# Edits to a nanobody against a bacterial HEPN domain-containing protein

The nanobody covered a mostly helical surface of a bacterial HEPN domain-containing protein. This surface ran from a loop phenylalanine and a pair of glutamines, across two leucines, to a group of charged side chains.

Target sequence: MESIVRQRVRTFWGKSEERLRAARLLLQQGFYEEAVSVSYYATLWAARALLLTEGAEPRTHEGVRTMLGLYFIRTGRLPQEVGKLFTRRLDDRMSADYSDVNFLSSEDAEEAIEQAERFLNAVRPLVEEYLKDTE

Starting nanobody: QVQLVESGGGLVQAGGSLRLSCAASGFTLDSAVAAWYRQAPGKEREWVAAINLPGIITRYADSVKGRFTISRDNAKNTVYLQMNSLKPEDTAVYYCNVISLGGDEDLPTYWGQGTQVTVSA

All structures and effects were computed, with each edit judged from a predicted interface and nothing measured in the laboratory. Residues were numbered sequentially along each chain, not by an antibody scheme, and every edit was made to the binder.

1. The first design changed V to I at position 33 in CDR1, where valine lay against target L26 and F31. The edit was predicted to be harmless but brought no gain, and the starting design was retained. Isoleucine touched the same residues, so its extra carbon apparently added little.

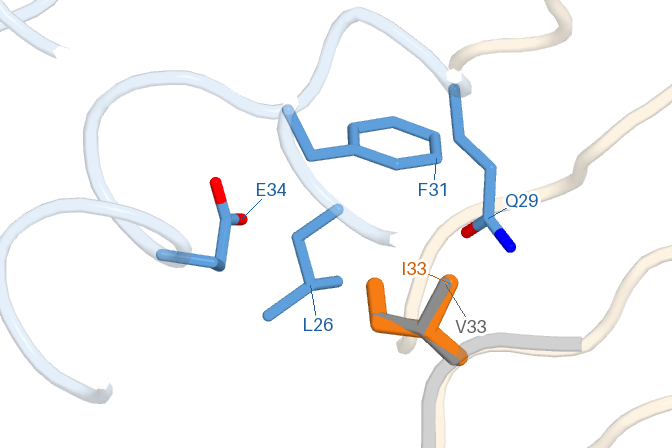
V to I at position 33, with the old side chain gray, the new one orange, and target L26, Q29, F31 and E34 blue. Only one of the repeated predictions is pictured each time, with dashes for its possible hydrogen bonds; the text counts only contacts that most of the models share.

2. This design changed P to Y at position 108 in CDR3, where proline rested on target E18, R19 and A22. The calculation had no clear preference, and proline stayed. Tyrosine only grazed E18. Binder D106 lost its salt bridge to target K15 while binder I99 reached A22, among other shifts that may have cancelled out.

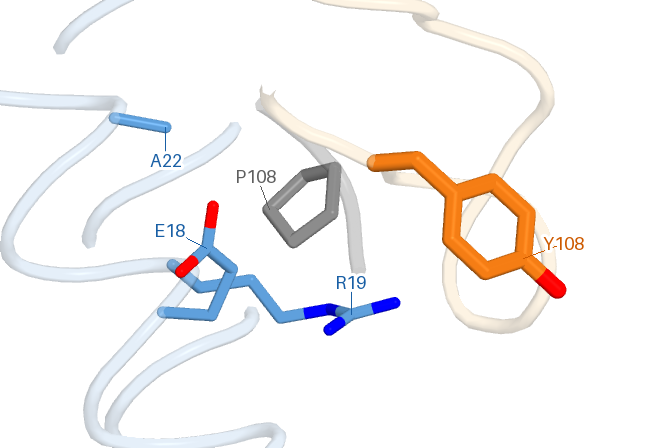
P to Y at position 108, beside target E18, R19 and A22.

3. Two edits came together: N to D at position 52 in CDR2 and N to R at position 97 in CDR3. N52 had touched target F31, and N97 had hydrogen-bonded to target Q29. The pair was strongly disfavored by the calculation and dropped. No reliable binding arrangement emerged. A charge beside the aromatic ring or a long arginine crowding Q29 could have been responsible, but the edits were not separated.

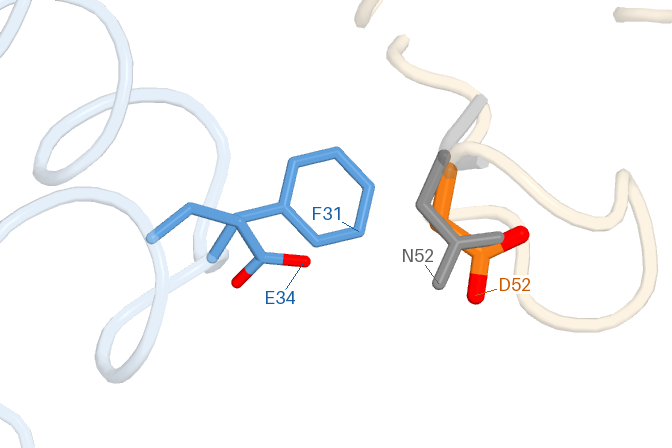
N to D at position 52 near target F31 and E34, with the variant laid onto the earlier design's pose.

4. The proline on target E18, R19 and A22 was replaced again, by P to E at position 108. The design performed about as well as the start in silico and was not adopted. Glutamate sat near the like charge of E18, and the salt bridge to target K15 disappeared. New contacts, including binder L107 against R19 and A22, may have compensated.

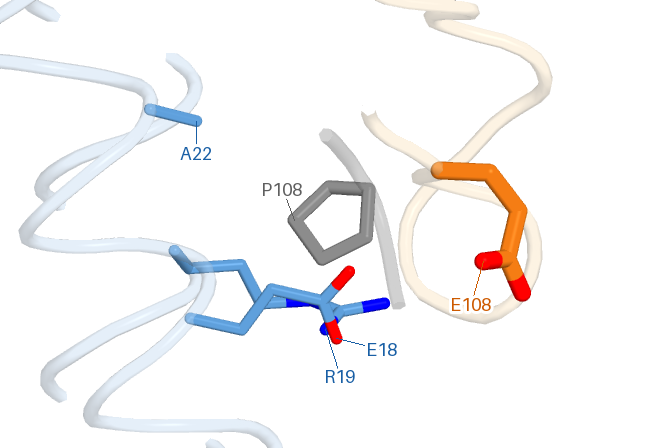
P to E at position 108, with target E18, R19 and A22.

5. The next edit was T to I at position 109 in CDR3, where threonine made only glancing contact with target E18, A22 and L25. It was predicted to boost binding, and this became the best design so far. Isoleucine settled against target R21, A22 and L25, although binder W111 lost contact with L25. The larger, nonpolar side chain probably covered this helix face better.

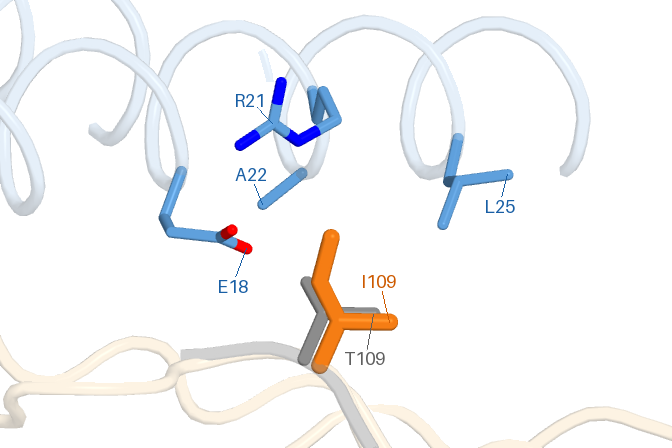
T to I at position 109, with target E18, R21, A22 and L25.

6. This design changed G to S at position 103 in CDR3, whose backbone had hydrogen-bonded to target R19 and W45. It underperformed the best design so far by a wide margin in silico, so glycine was kept. Serine merely brushed R19, and those bonds were lost, along with one from the binder's D104 backbone to target K15. The loop may have needed a backbone shape that glycine adopts more easily.

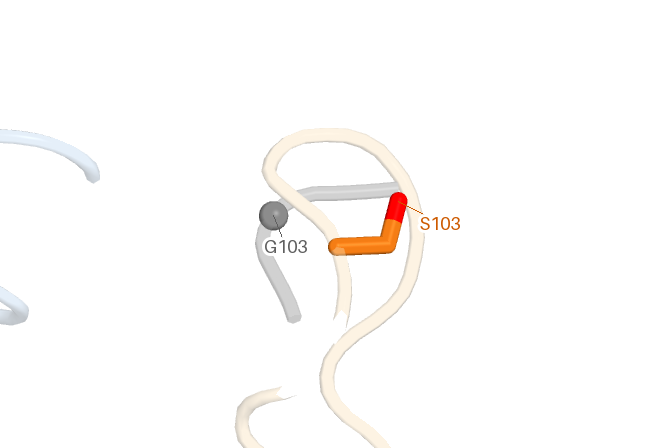
G to S at position 103, with the old binder laid onto the new pose and no target residue near enough to draw.

7. The asparagine against target F31 was edited alone, N to S at position 52. This was predicted to be harmful and was discarded. Serine still touched F31, but binder L101 left target L26, and binder G103 lost its backbone bonds to target R19 and W45. The local contacts did not explain these changes in CDR3.

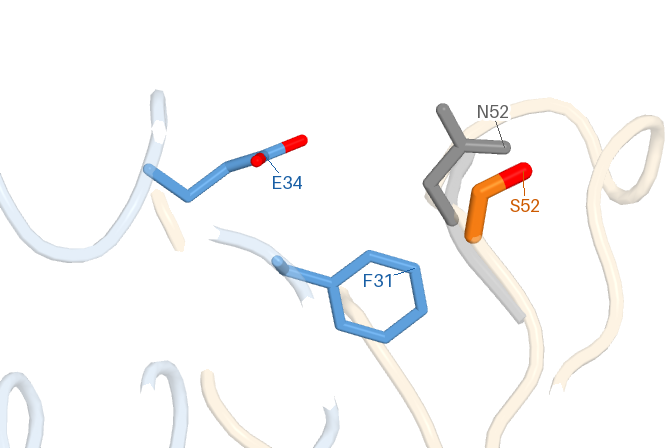
N to S at position 52, near target F31 and E34.

8. In CDR3, I to L at position 99 altered a residue that lay on target L25 and L26. The edit was predicted to diminish binding sharply, and isoleucine remained. The nanobody could no longer be placed with confidence. Because the two side chains are isomers, the fit probably depended on where the chain branched.

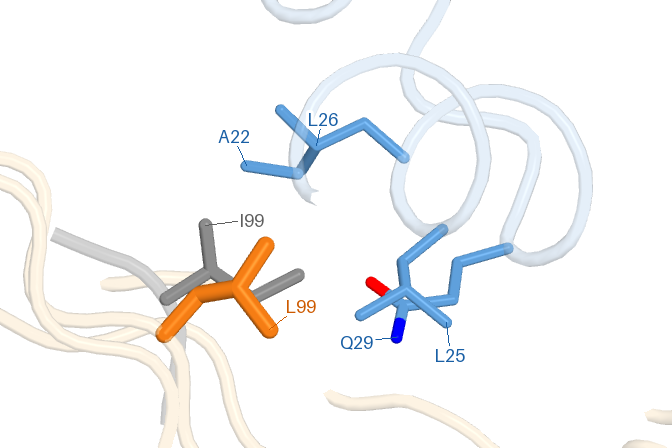
I to L at position 99, with target A22, L25, L26 and Q29.

9. This design changed P to T at position 108, where proline now touched target E18 and R19. Favored by the calculation, the edit joined I109 in the best design so far. Threonine hardly reached E18, but binder I99 gained target A22, and binder L107 gained R19 and A22. Binder Y37 and L101 lost some packing. Removing proline may have let the loop resettle, although similar gains accompanied tyrosine and glutamate without benefit before I109 was present. The contacts thus left threonine's advantage unexplained.

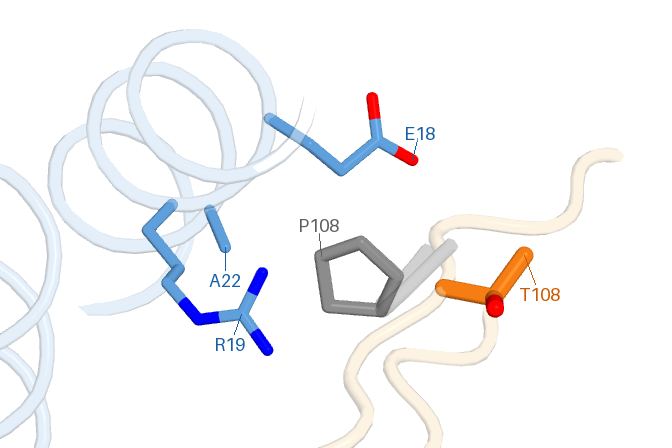
P to T at position 108, beside target E18, R19 and A22.

10. In CDR2, A to Y at position 50 enlarged a residue that sat against target Q29 and F31. The calculation heavily disfavored this design, and alanine was retained. No dependable pose was found, suggesting that the space around the alanine methyl group could not hold an aromatic ring.

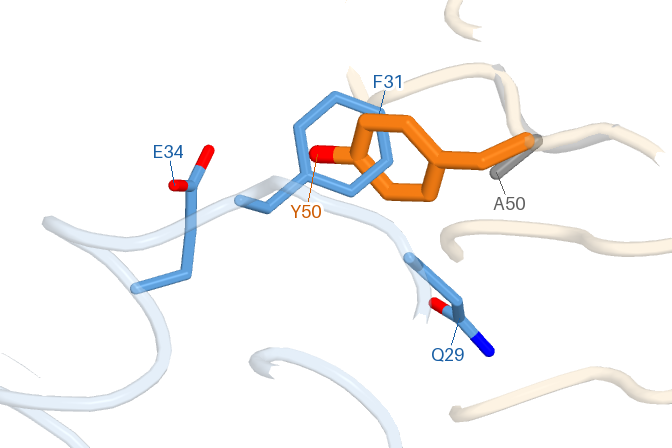
A to Y at position 50 near target Q29, F31 and E34, with the variant laid onto the earlier design's pose.

11. The edit I to D at position 56 in CDR2 involved a residue with no persistent target contact. It was predicted to be harmless, without benefit, and was not carried forward. Aspartate likewise made no lasting contact, which probably explained the tolerance, although binder I57 and R59 lost their packing against target F31 and Q29, respectively.

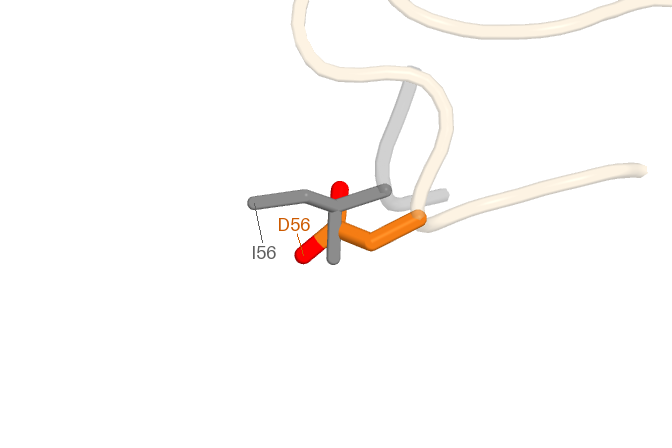
I to D at position 56, with no target residue close enough to draw.

12. This design combined V to I at position 33 with L to A at position 107 in CDR3. Valine had touched target L26 and F31, and leucine target R19, A22 and V38. It outperformed the best design so far in silico, and both edits were kept. I33 added target E34, while A107 retained only V38. Binder Y37 gained packing against target L25 and Q28, and binder E105 against target L44. A smaller residue at 107 may have let the binder seat better. However, that edit was never tested alone, and I33 had been neutral only in an earlier background, so neither could take sole credit.

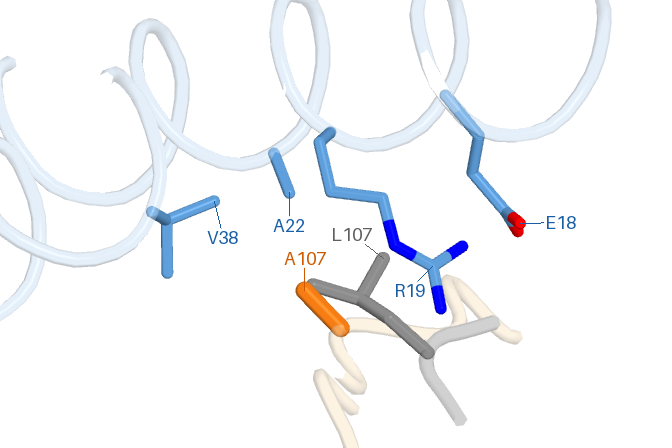
L to A at position 107, with target E18, R19, A22 and V38.

13. Next came D to L at position 104 in CDR3, where aspartate by then had no stable target contact. The design underperformed in silico and was set aside. Leucine reached target Y41, but binder E105 lost its contact with target L44 and its hydrogen bond to target H61, and binder I99 left target A22. The new contact may have drawn the loop away from more useful ones.

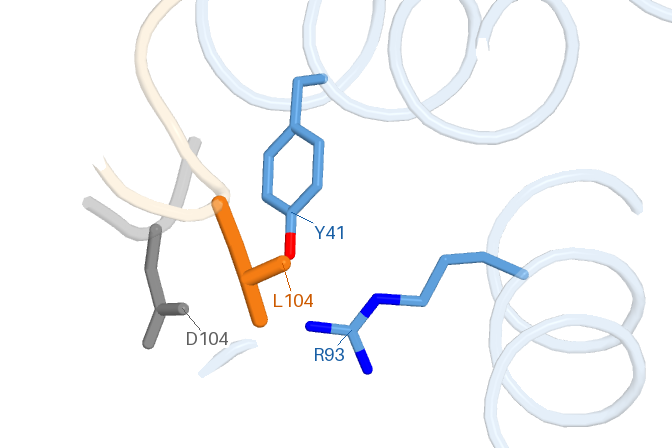
D to L at position 104, with target Y41 and R93.

14. This design changed L to P at position 101 in CDR3, where leucine only skimmed target E34 and V38. The edit was predicted to be very harmful, and leucine stayed. Proline made no consistent contact, and binder E105 lost its packing with target L44, salt bridge to R48 and hydrogen bond to H61. Proline's constrained backbone probably distorted the loop that presented E105.

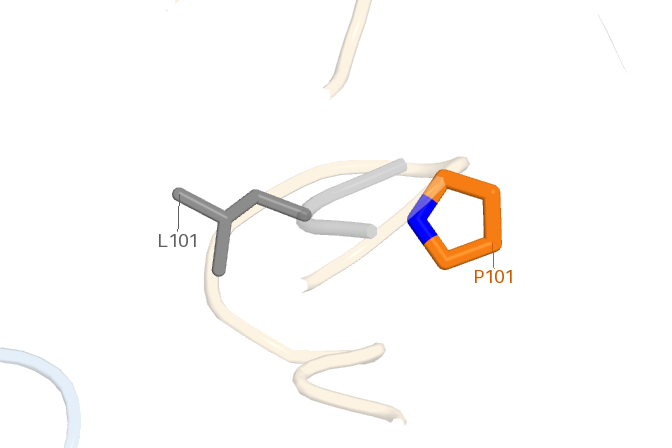
L to P at position 101, with the old binder laid onto the new pose and no target residue within drawing range.

15. This design paired A to M at position 50 with T to K at position 108. Alanine had rested on target Q29 and F31, while threonine lightly touched target E18. Together the edits were predicted to diminish binding greatly, and neither was kept. The modelled complex was too uncertain to assign contacts. Crowding at position 50 would agree with design 10, but a contribution from lysine could not be excluded.

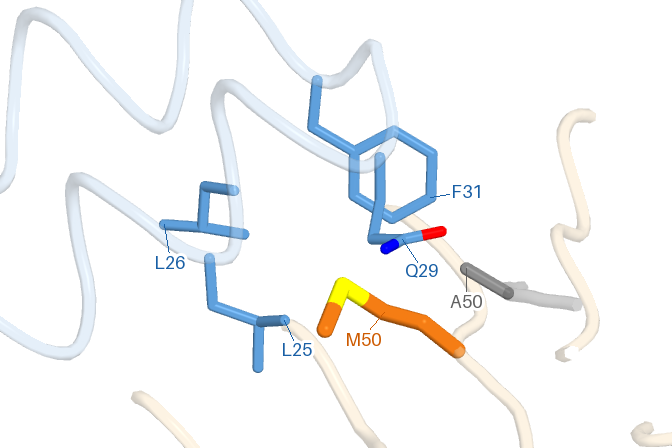
A to M at position 50, with target L25, L26, Q29 and F31.

Design 12 was the best overall and far outperformed the start in silico, with a confidently predicted interface. It carried V to I at position 33, L to A at position 107, P to T at position 108 and T to I at position 109.

Final nanobody: QVQLVESGGGLVQAGGSLRLSCAASGFTLDSAIAAWYRQAPGKEREWVAAINLPGIITRYADSVKGRFTISRDNAKNTVYLQMNSLKPEDTAVYYCNVISLGGDEDATIYWGQGTQVTVSA

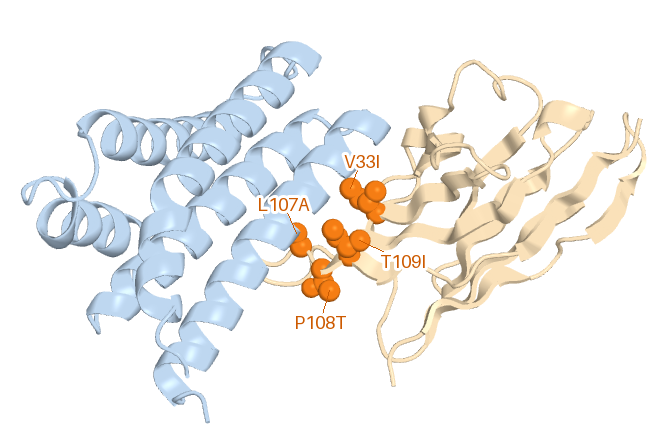
The final complex, with the target pale blue, the binder pale orange and the side chains that differ from the start as orange spheres.

Against this target, the predictions favored nonpolar cover for the helix bearing A22, L25 and L26, supplied by isoleucines at binder positions 99 and 109. In the best design, binder Y37 hydrogen-bonded to target Q28 and Q29, and binder N97 to Q29. Target F31 was surrounded by binder I33, a small A50, N52, I57 and R59. At the charged end, binder E105 paired with target R48 and hydrogen-bonded to H61, while binder D106 paired with target R19, though neither acidic residue was edited.

The calculations also favored keeping binder L101, G103 and D104, apparently for loop shape, along with T108 and the combination of A107 with I33. Positions 56 and 108 tolerated the single edits tried. The predictions argued against bulk at position 50, serine at 52 or 103, leucine at 99 or 104, proline at 101, and D52 together with R97.